# Minibinder mutations against a streptococcal single-stranded DNA-binding protein

Target, single-stranded DNA-binding protein from Streptococcus: MYKSSRKGAETATFLFIFTIPHFFHFLPPFTNDKLGGYKMYNKVIVIGRLTATPELHKTANEKSVARATVAVNRRYKSQSGEREADFVNVVVWGRLAETLASYASKGSLISLDGELRTRRYEKEGATHYVTEVLCHSFQLLESRAQRALRENNSGADLADLVLEEEELPF

Starting design, a 79-residue minibinder: ESFEERKAKLRNMLPPSLRGELDRAVEMTLERGLEVTLIMVMTREGGRVSGKINVIVENDPEIKRAFERLFEKWLEALN

Co-folded model of the target and the binder:
Amino acid sequence: MYKSSRKGAETATFLFIFTIPHFFHFLPPFTNDKLGGYKMYNKVIVIGRLTATPELHKTANEKSVARATVAVNRRYKSQSGEREADFVNVVVWGRLAETLASYASKGSLISLDGELRTRRYEKEGATHYVTEVLCHSFQLLESRAQRALRENNSGADLADLVLEEEELPF
Amino acid sequence: ESFEERKAKLRNMLPPSLRGELDRAVEMTLERGLEVTLIMVMTREGGRVSGKINVIVENDPEIKRAFERLFEKWLEALN
Repeated sequence: MYKSSRKGAETATFLFIFTIPHFFHFLPPFTNDKLGGYKMYNKVIVIGRLTATPELHKTANEKSVARATVAVNRRYKSQSGEREADFVNVVVWGRLAETLASYASKGSLISLDGELRTRRYEKEGATHYVTEVLCHSFQLLESRAQRALRENNSGADLADLVLEEEELPF
Repeated sequence: ESFEERKAKLRNMLPPSLRGELDRAVEMTLERGLEVTLIMVMTREGGRVSGKINVIVENDPEIKRAFERLFEKWLEALN
């Protein structure tokens, strides 16, 4: 359905997502000796655009950390015709944080996987709870050249193509 | 939409010469009881196709490389 129509260079971008499903292992029936075999699971996959250029920080223990927010467009526009987004907070540690800060910028298309983590912090006398994704790995889905080309043209971005996985531009 | 229908859609997008390689990578993943997610972006500019893949699989470099290699060959076939 969606195809980028760009002047001059005839640029078209297409996103494909394919999952080979996880097959649950059959666990034995509960036995008298314990509740065994059940495995807790916490997995998140996010694809979207960074809302700002990530900044690298160091903790008191000299560990690198970067925090980012990924905007994920909703499947359908609202009643007002506006495209709404969900904003997913992400934290990245260590060398992965250094890589993110080195290569990513505001608007970068990122795919990442990780797990949900909750934390709390104090601000102005109140306790705040934040849910964020602890990033295990990521991949930038555009080259710097491709992103620069998109920003110089007024064509649609990749986020508008998420709903067109069945069509190929080529 | 079933897994078999989604697999068939991906398989049909590949050149016939690469379909066997897809089948083997999928079978390897299923035999190991693993979940794999492929996230692929392809861009055509002036007749050339480029792209990036993210292969999300827990702790299996062989499967990760198998899908990465398949994607690289797909890009080559399109150019």

The site centered on an exposed, largely hydrophobic target strand that included Phe14, Phe16, Phe18 and Ile20. The binder's first strand paired with it through backbone hydrogen bonds, while the binder's helices covered its side chains. The binder's second strand reached toward target Ser111, Asp113, Gln139 and Leu141.

All structures and changes in binding described here came from computation, and none was checked by experiment. Each candidate was made from, and compared with, the best design up to that point, called the template.

## Leu38Ser

Leu38Ser was predicted to impair binding and was dropped. Binder Leu38, in the first strand, had paired its backbone with target Phe18 and rested its side chain against the ring. The serine candidate could not be placed reliably on the target. Serine can make the same backbone bond, so the likely loss was nonpolar cover for the ring.

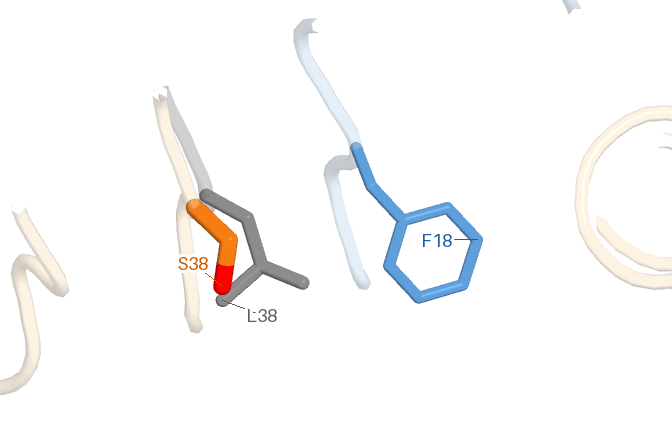
Leu38Ser beside target Phe18, with the old side chain gray, the new one orange and the target's residues blue. Throughout, dashed lines are the polar contacts of just the one model drawn; the discussion ignores those that don't recur across predictions.

## Phe67Ile

Phe67Ile performed about as well as the template in silico and was not kept. In the binder's third helix, Phe67 had touched target Ile20, whereas isoleucine made no consistent target contact. Binder Gly33 gained a backbone hydrogen bond to target His22. The ring's contact appeared dispensable, at least with another hydrophobic residue in its place.

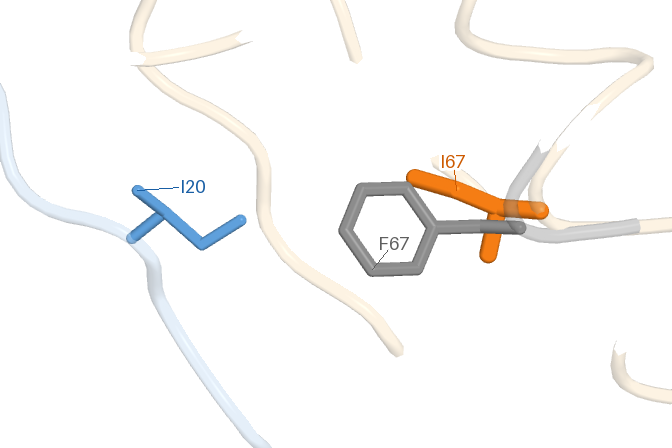
Phe67Ile with target Ile20.

## Glu35Asp

Glu35Asp was expected neither to help nor to hurt, so the template stayed. Glu35, in a binder loop, had lain against target Pro21 and His22 and hydrogen-bonded to target Tyr41. The shorter aspartate engaged only His22, bonding to its backbone and side chain. Elsewhere, binder Phe3 gained target Phe24, while binder Thr37 and Arg44 lost contacts with target Thr19 and Phe170, respectively. These gains and losses may have canceled.

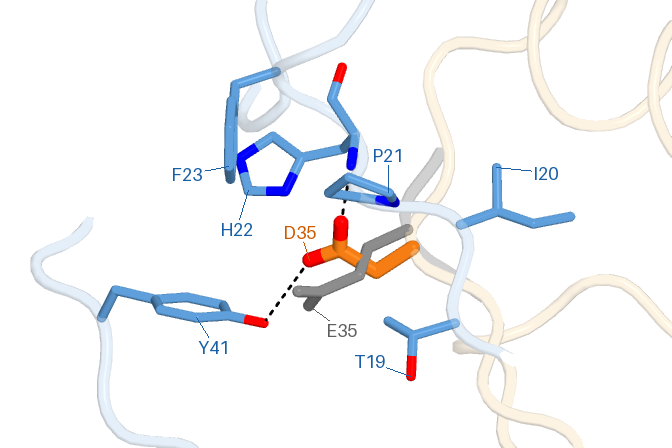
Glu35Asp near target Pro21, His22 and Tyr41.

## Phe3Leu

Phe3Leu left predicted binding essentially unchanged and was set aside. Phe3, in the binder's first helix, had spanned target Phe18, Ile20 and Pro21. Leucine reached only Ile20, and binder Lys7 also lost touch with Phe18. A smaller hydrophobic residue seemed sufficient here, perhaps because other binder residues still covered that ring.

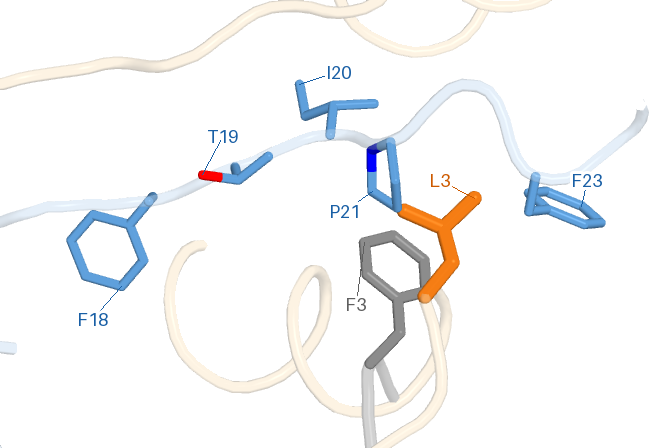
Phe3Leu near target Phe18, Ile20 and Pro21.

## Glu35Tyr

Glu35Tyr underperformed in silico and was discarded. Binder Glu35 had fitted beside target Pro21, His22 and Tyr41, but the tyrosine candidate yielded no dependable model of the complex. A bulky, neutral ring may have been a poor substitute for a carboxylate among these hydrogen-bonding partners.

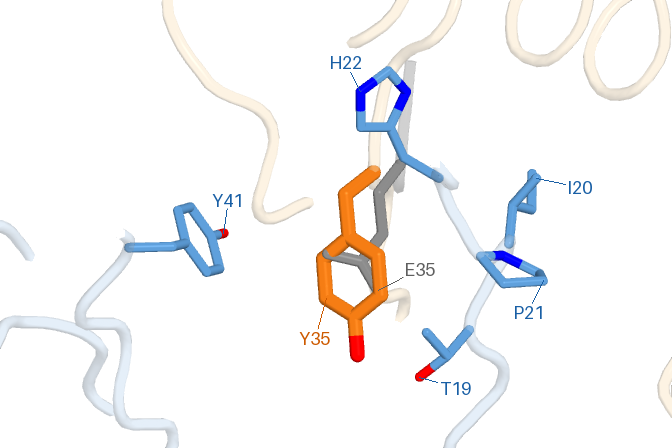
Glu35Tyr near target Pro21, His22 and Tyr41.

## Arg6Lys

Arg6Lys was predicted to improve binding and became the template. Both side chains lay against target Phe18 from the binder's first helix, and both carried a positive charge. The contacts did not explain the gain.

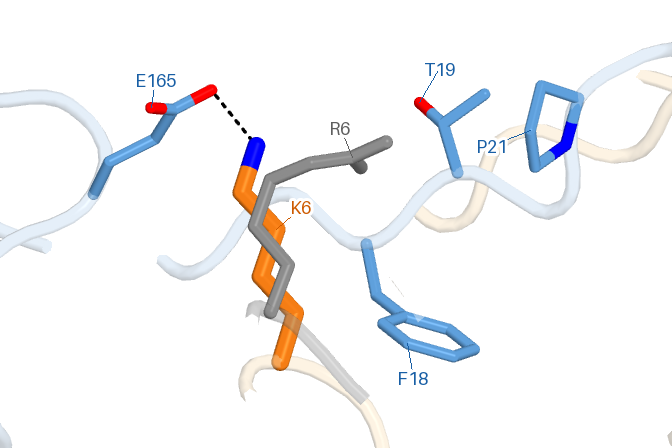
Arg6Lys with target Phe18, Thr19, Pro21 and Glu165.

## Glu35Asp with Lys6 present

On the new template, Glu35Asp was expected to hurt and was not retained. Binder Glu35 had touched target His22 and hydrogen-bonded to target Tyr41. Aspartate kept both, added hydrogen bonds to His22 and touched target Pro21, although binder Leu30 lost target Phe23. The richer local contacts did not account for the decline, and a mutation that had been neutral on one template proved unfavorable on another.

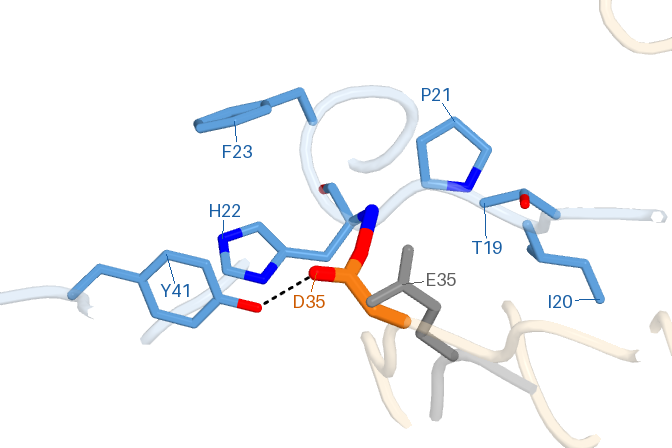
Glu35Asp near target Pro21, His22, Phe23 and Tyr41.

## Leu10Asn

Leu10Asn was predicted to impair binding severely, and the template was unchanged. From the binder's first helix, Leu10 had contacted the rings of target Phe16 and Phe18. With asparagine, the binder's position on the target became uncertain. The two residues are similar in size, which suggested that the trouble was a polar amide in a hydrophobic cluster.

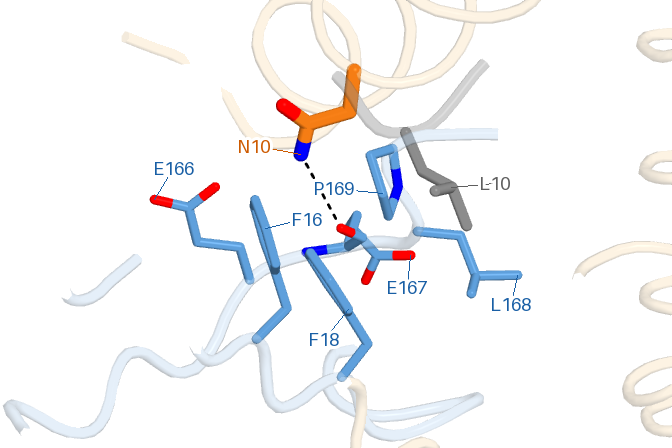
Leu10Asn beside target Phe16 and Phe18.

## Val41Tyr

Val41Tyr outperformed the template in silico and was carried forward with Lys6. Val41, in the binder's first strand, had reached only target Leu141. Tyrosine extended across target Thr13, Leu15, Leu109, Leu141 and Glu142, and hydrogen-bonded to Glu142. The ring probably covered a nonpolar patch that valine had left open, with its hydroxyl at the polar rim.

Elsewhere, binder Lys6 gained target Phe16, binder Met13 shifted from target Leu168 to Pro169, and binder Thr43 lost its hydrogen bond to target Thr13.

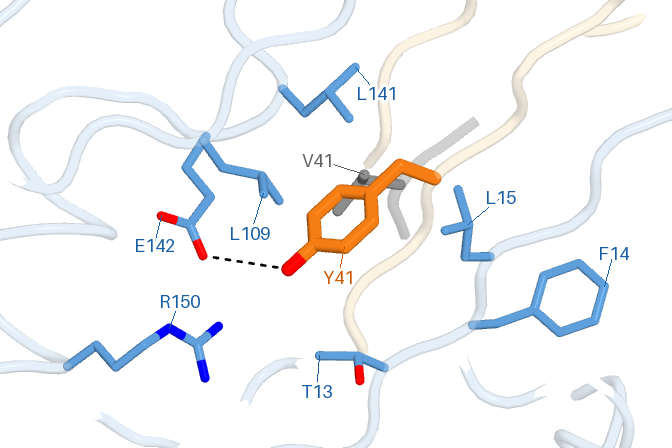
Val41Tyr among target Thr13, Leu15, Leu109, Leu141 and Glu142.

## Lys52Arg

With Lys52Arg, predicted binding held steady, and lysine stayed. In the binder's second strand, either side chain lay against target Leu141. Arginine added hydrogen bonds to the backbone of target Leu140 and Glu142, but binder Asn54 lost its bond to the backbone of target Ser111, possibly offsetting them.

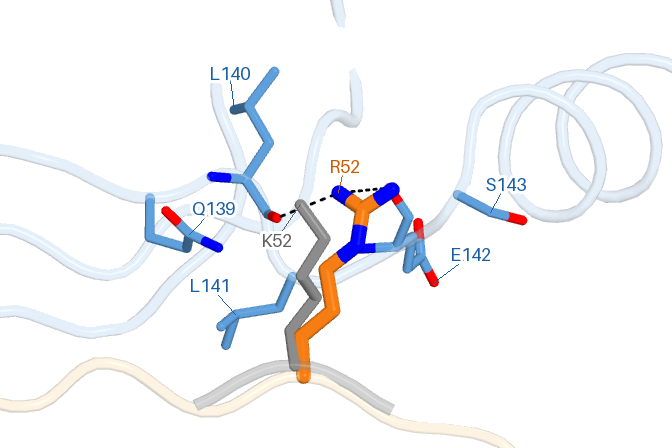
Lys52Arg near target Leu140, Leu141 and Glu142.

## Phe67Lys

Phe67Lys was expected to hurt badly and was rejected. Binder Phe67 had contacted target Ile20, and the lysine candidate gave no trustworthy binding arrangement. Because isoleucine had earlier given up that contact without cost, the likelier problem was a charge in nonpolar surroundings, which could have disturbed the interface or the binder's own core.

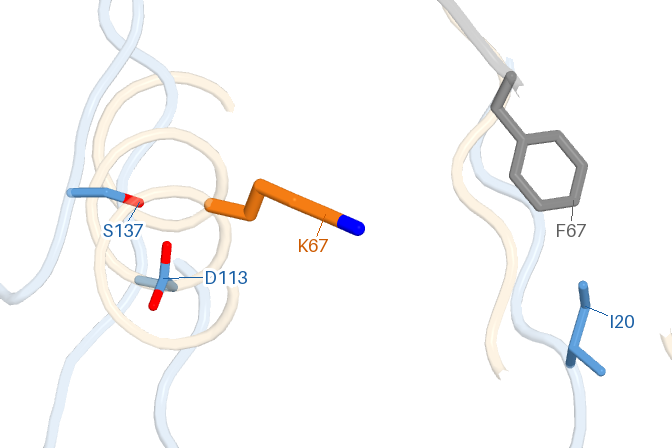
Phe67Lys laid onto the template's pose, with target Ile20, Asp113 and Ser137.

## Glu45Arg

Glu45Arg was level with the template in silico and was not adopted. At the end of the binder's first strand, glutamate had touched target Thr11, while arginine touched target Leu149 instead. Neither formed a salt bridge with the target, which may explain why reversing the charge mattered so little.

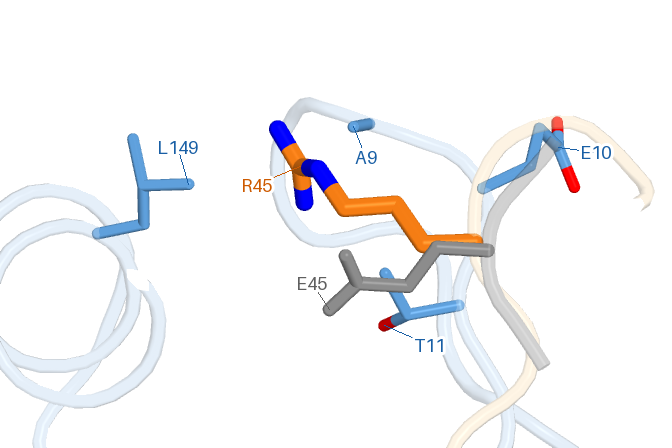
Glu45Arg with target Thr11 and Leu149.

## Arg44Lys

No clear change in binding was predicted for Arg44Lys, so arginine remained. This first-strand position kept its backbone pairing with target Ala12 and its contact with target Phe170, neither of which seemed to require arginine's guanidinium group. Binder Lys6 gained a salt bridge to target Glu165 without evident benefit.

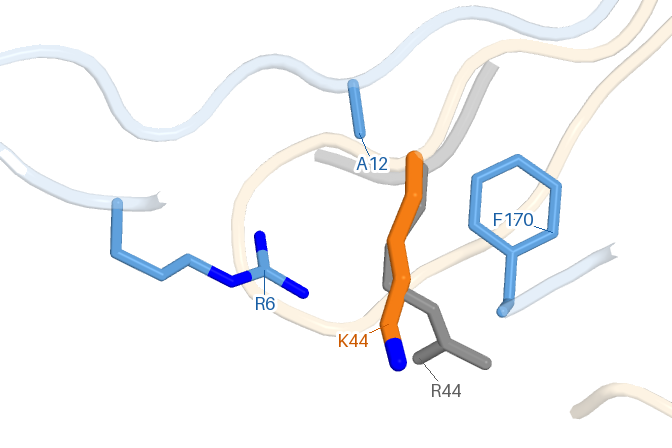
Arg44Lys with target Ala12 and Phe170.

## Asn54His

Asn54His was expected to help, and it joined Lys6 and Tyr41 in the template. Asn54, in the binder's second strand, had hydrogen-bonded to the backbone and side chain of target Ser111 and touched target Gln139. Histidine preserved these interactions, added hydrogen bonds to target Asp113 and Ser137, and nestled against target Ser111, Leu112 and Phe138. Its ring can donate and accept hydrogen bonds while offering more surface, which plausibly suited this polar part of the sheet. Binder Lys52 also gained target Gln139, while binder Glu45 lost target Thr11.

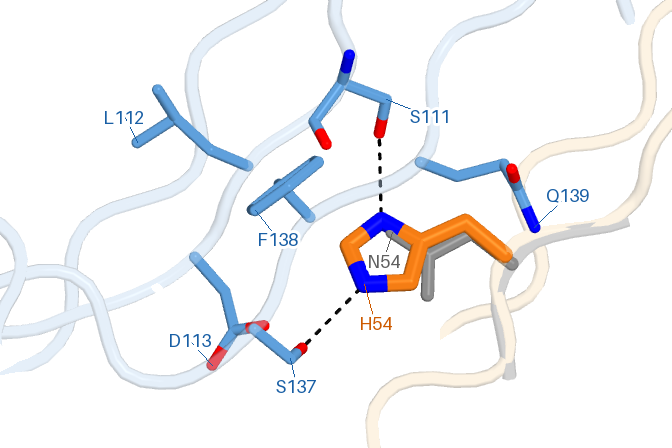
Asn54His among target Ser111, Asp113, Ser137 and Gln139.

## Leu34Phe

Leu34Phe neither outperformed nor underperformed the template in silico and was left out. Leu34, in a binder loop, had only grazed target Ile20 and Pro21, and phenylalanine merely brushed Ile20. Binder Gly46 lost a backbone hydrogen bond to target Glu10. The position probably lay too far out for added bulk to matter.

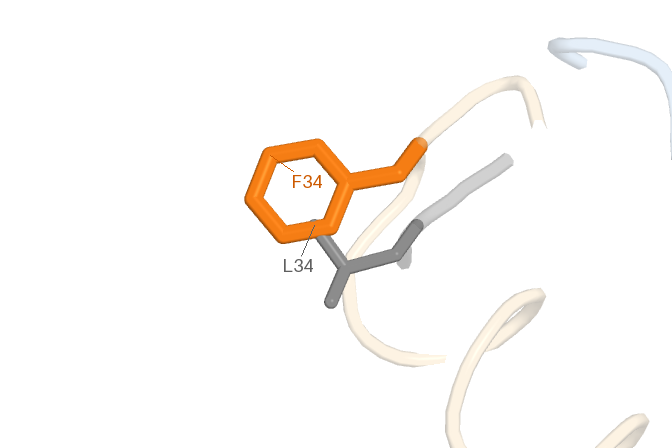
Leu34Phe, with no target residue close enough to be drawn.

## Final design

The best design was Arg6Lys/Val41Tyr/Asn54His: ESFEEKKAKLRNMLPPSLRGELDRAVEMTLERGLEVTLIMYMTREGGRVSGKIHVIVENDPEIKRAFERLFEKWLEALN

It far outperformed the starting design in silico, and its interface was modelled with confidence. In this model, binder Lys6 formed a salt bridge with target Glu165. Binder Tyr41 kept its broad contact but not its hydrogen bond to target Glu142.

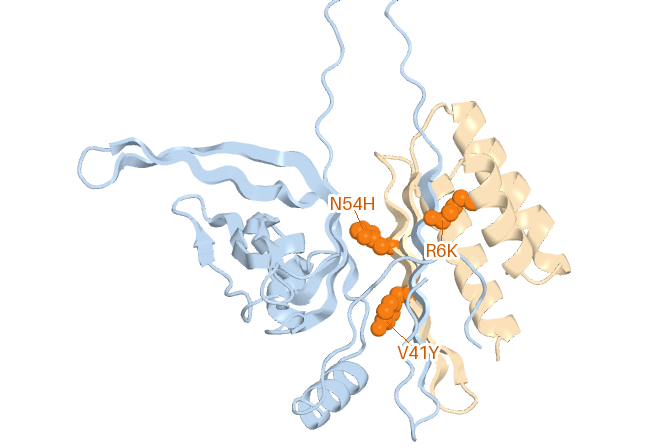
The final complex, with the target pale blue, the binder pale orange and the side chains that differ from the start as orange spheres.

## What the target wanted from a binder

The predictions favored a binder strand, from Val36 to Gly46, paired with the target from Ile20 back to Glu10, with hydrophobic cover over target Phe16, Phe18 and Ile20. Leucine suited binder positions 10 and 38, and position 67 accepted phenylalanine or isoleucine. The polar or charged replacements tried at these positions were all predicted to impair binding.

Beside that core, the predictions favored larger side chains matched to the local surface: tyrosine at binder position 41 for the patch around target Leu15, Leu109 and Leu141, and histidine at 54 for target Ser111, Asp113 and Ser137. Lysine was preferred to arginine at binder position 6, for no clear structural reason. Glutamate was the safest choice at 35, where tyrosine underperformed and aspartate was neutral at best. Binder positions 3, 34, 44, 45 and 52 tolerated the mutations tried, and extra hydrogen bonds alone did not ensure better predicted binding.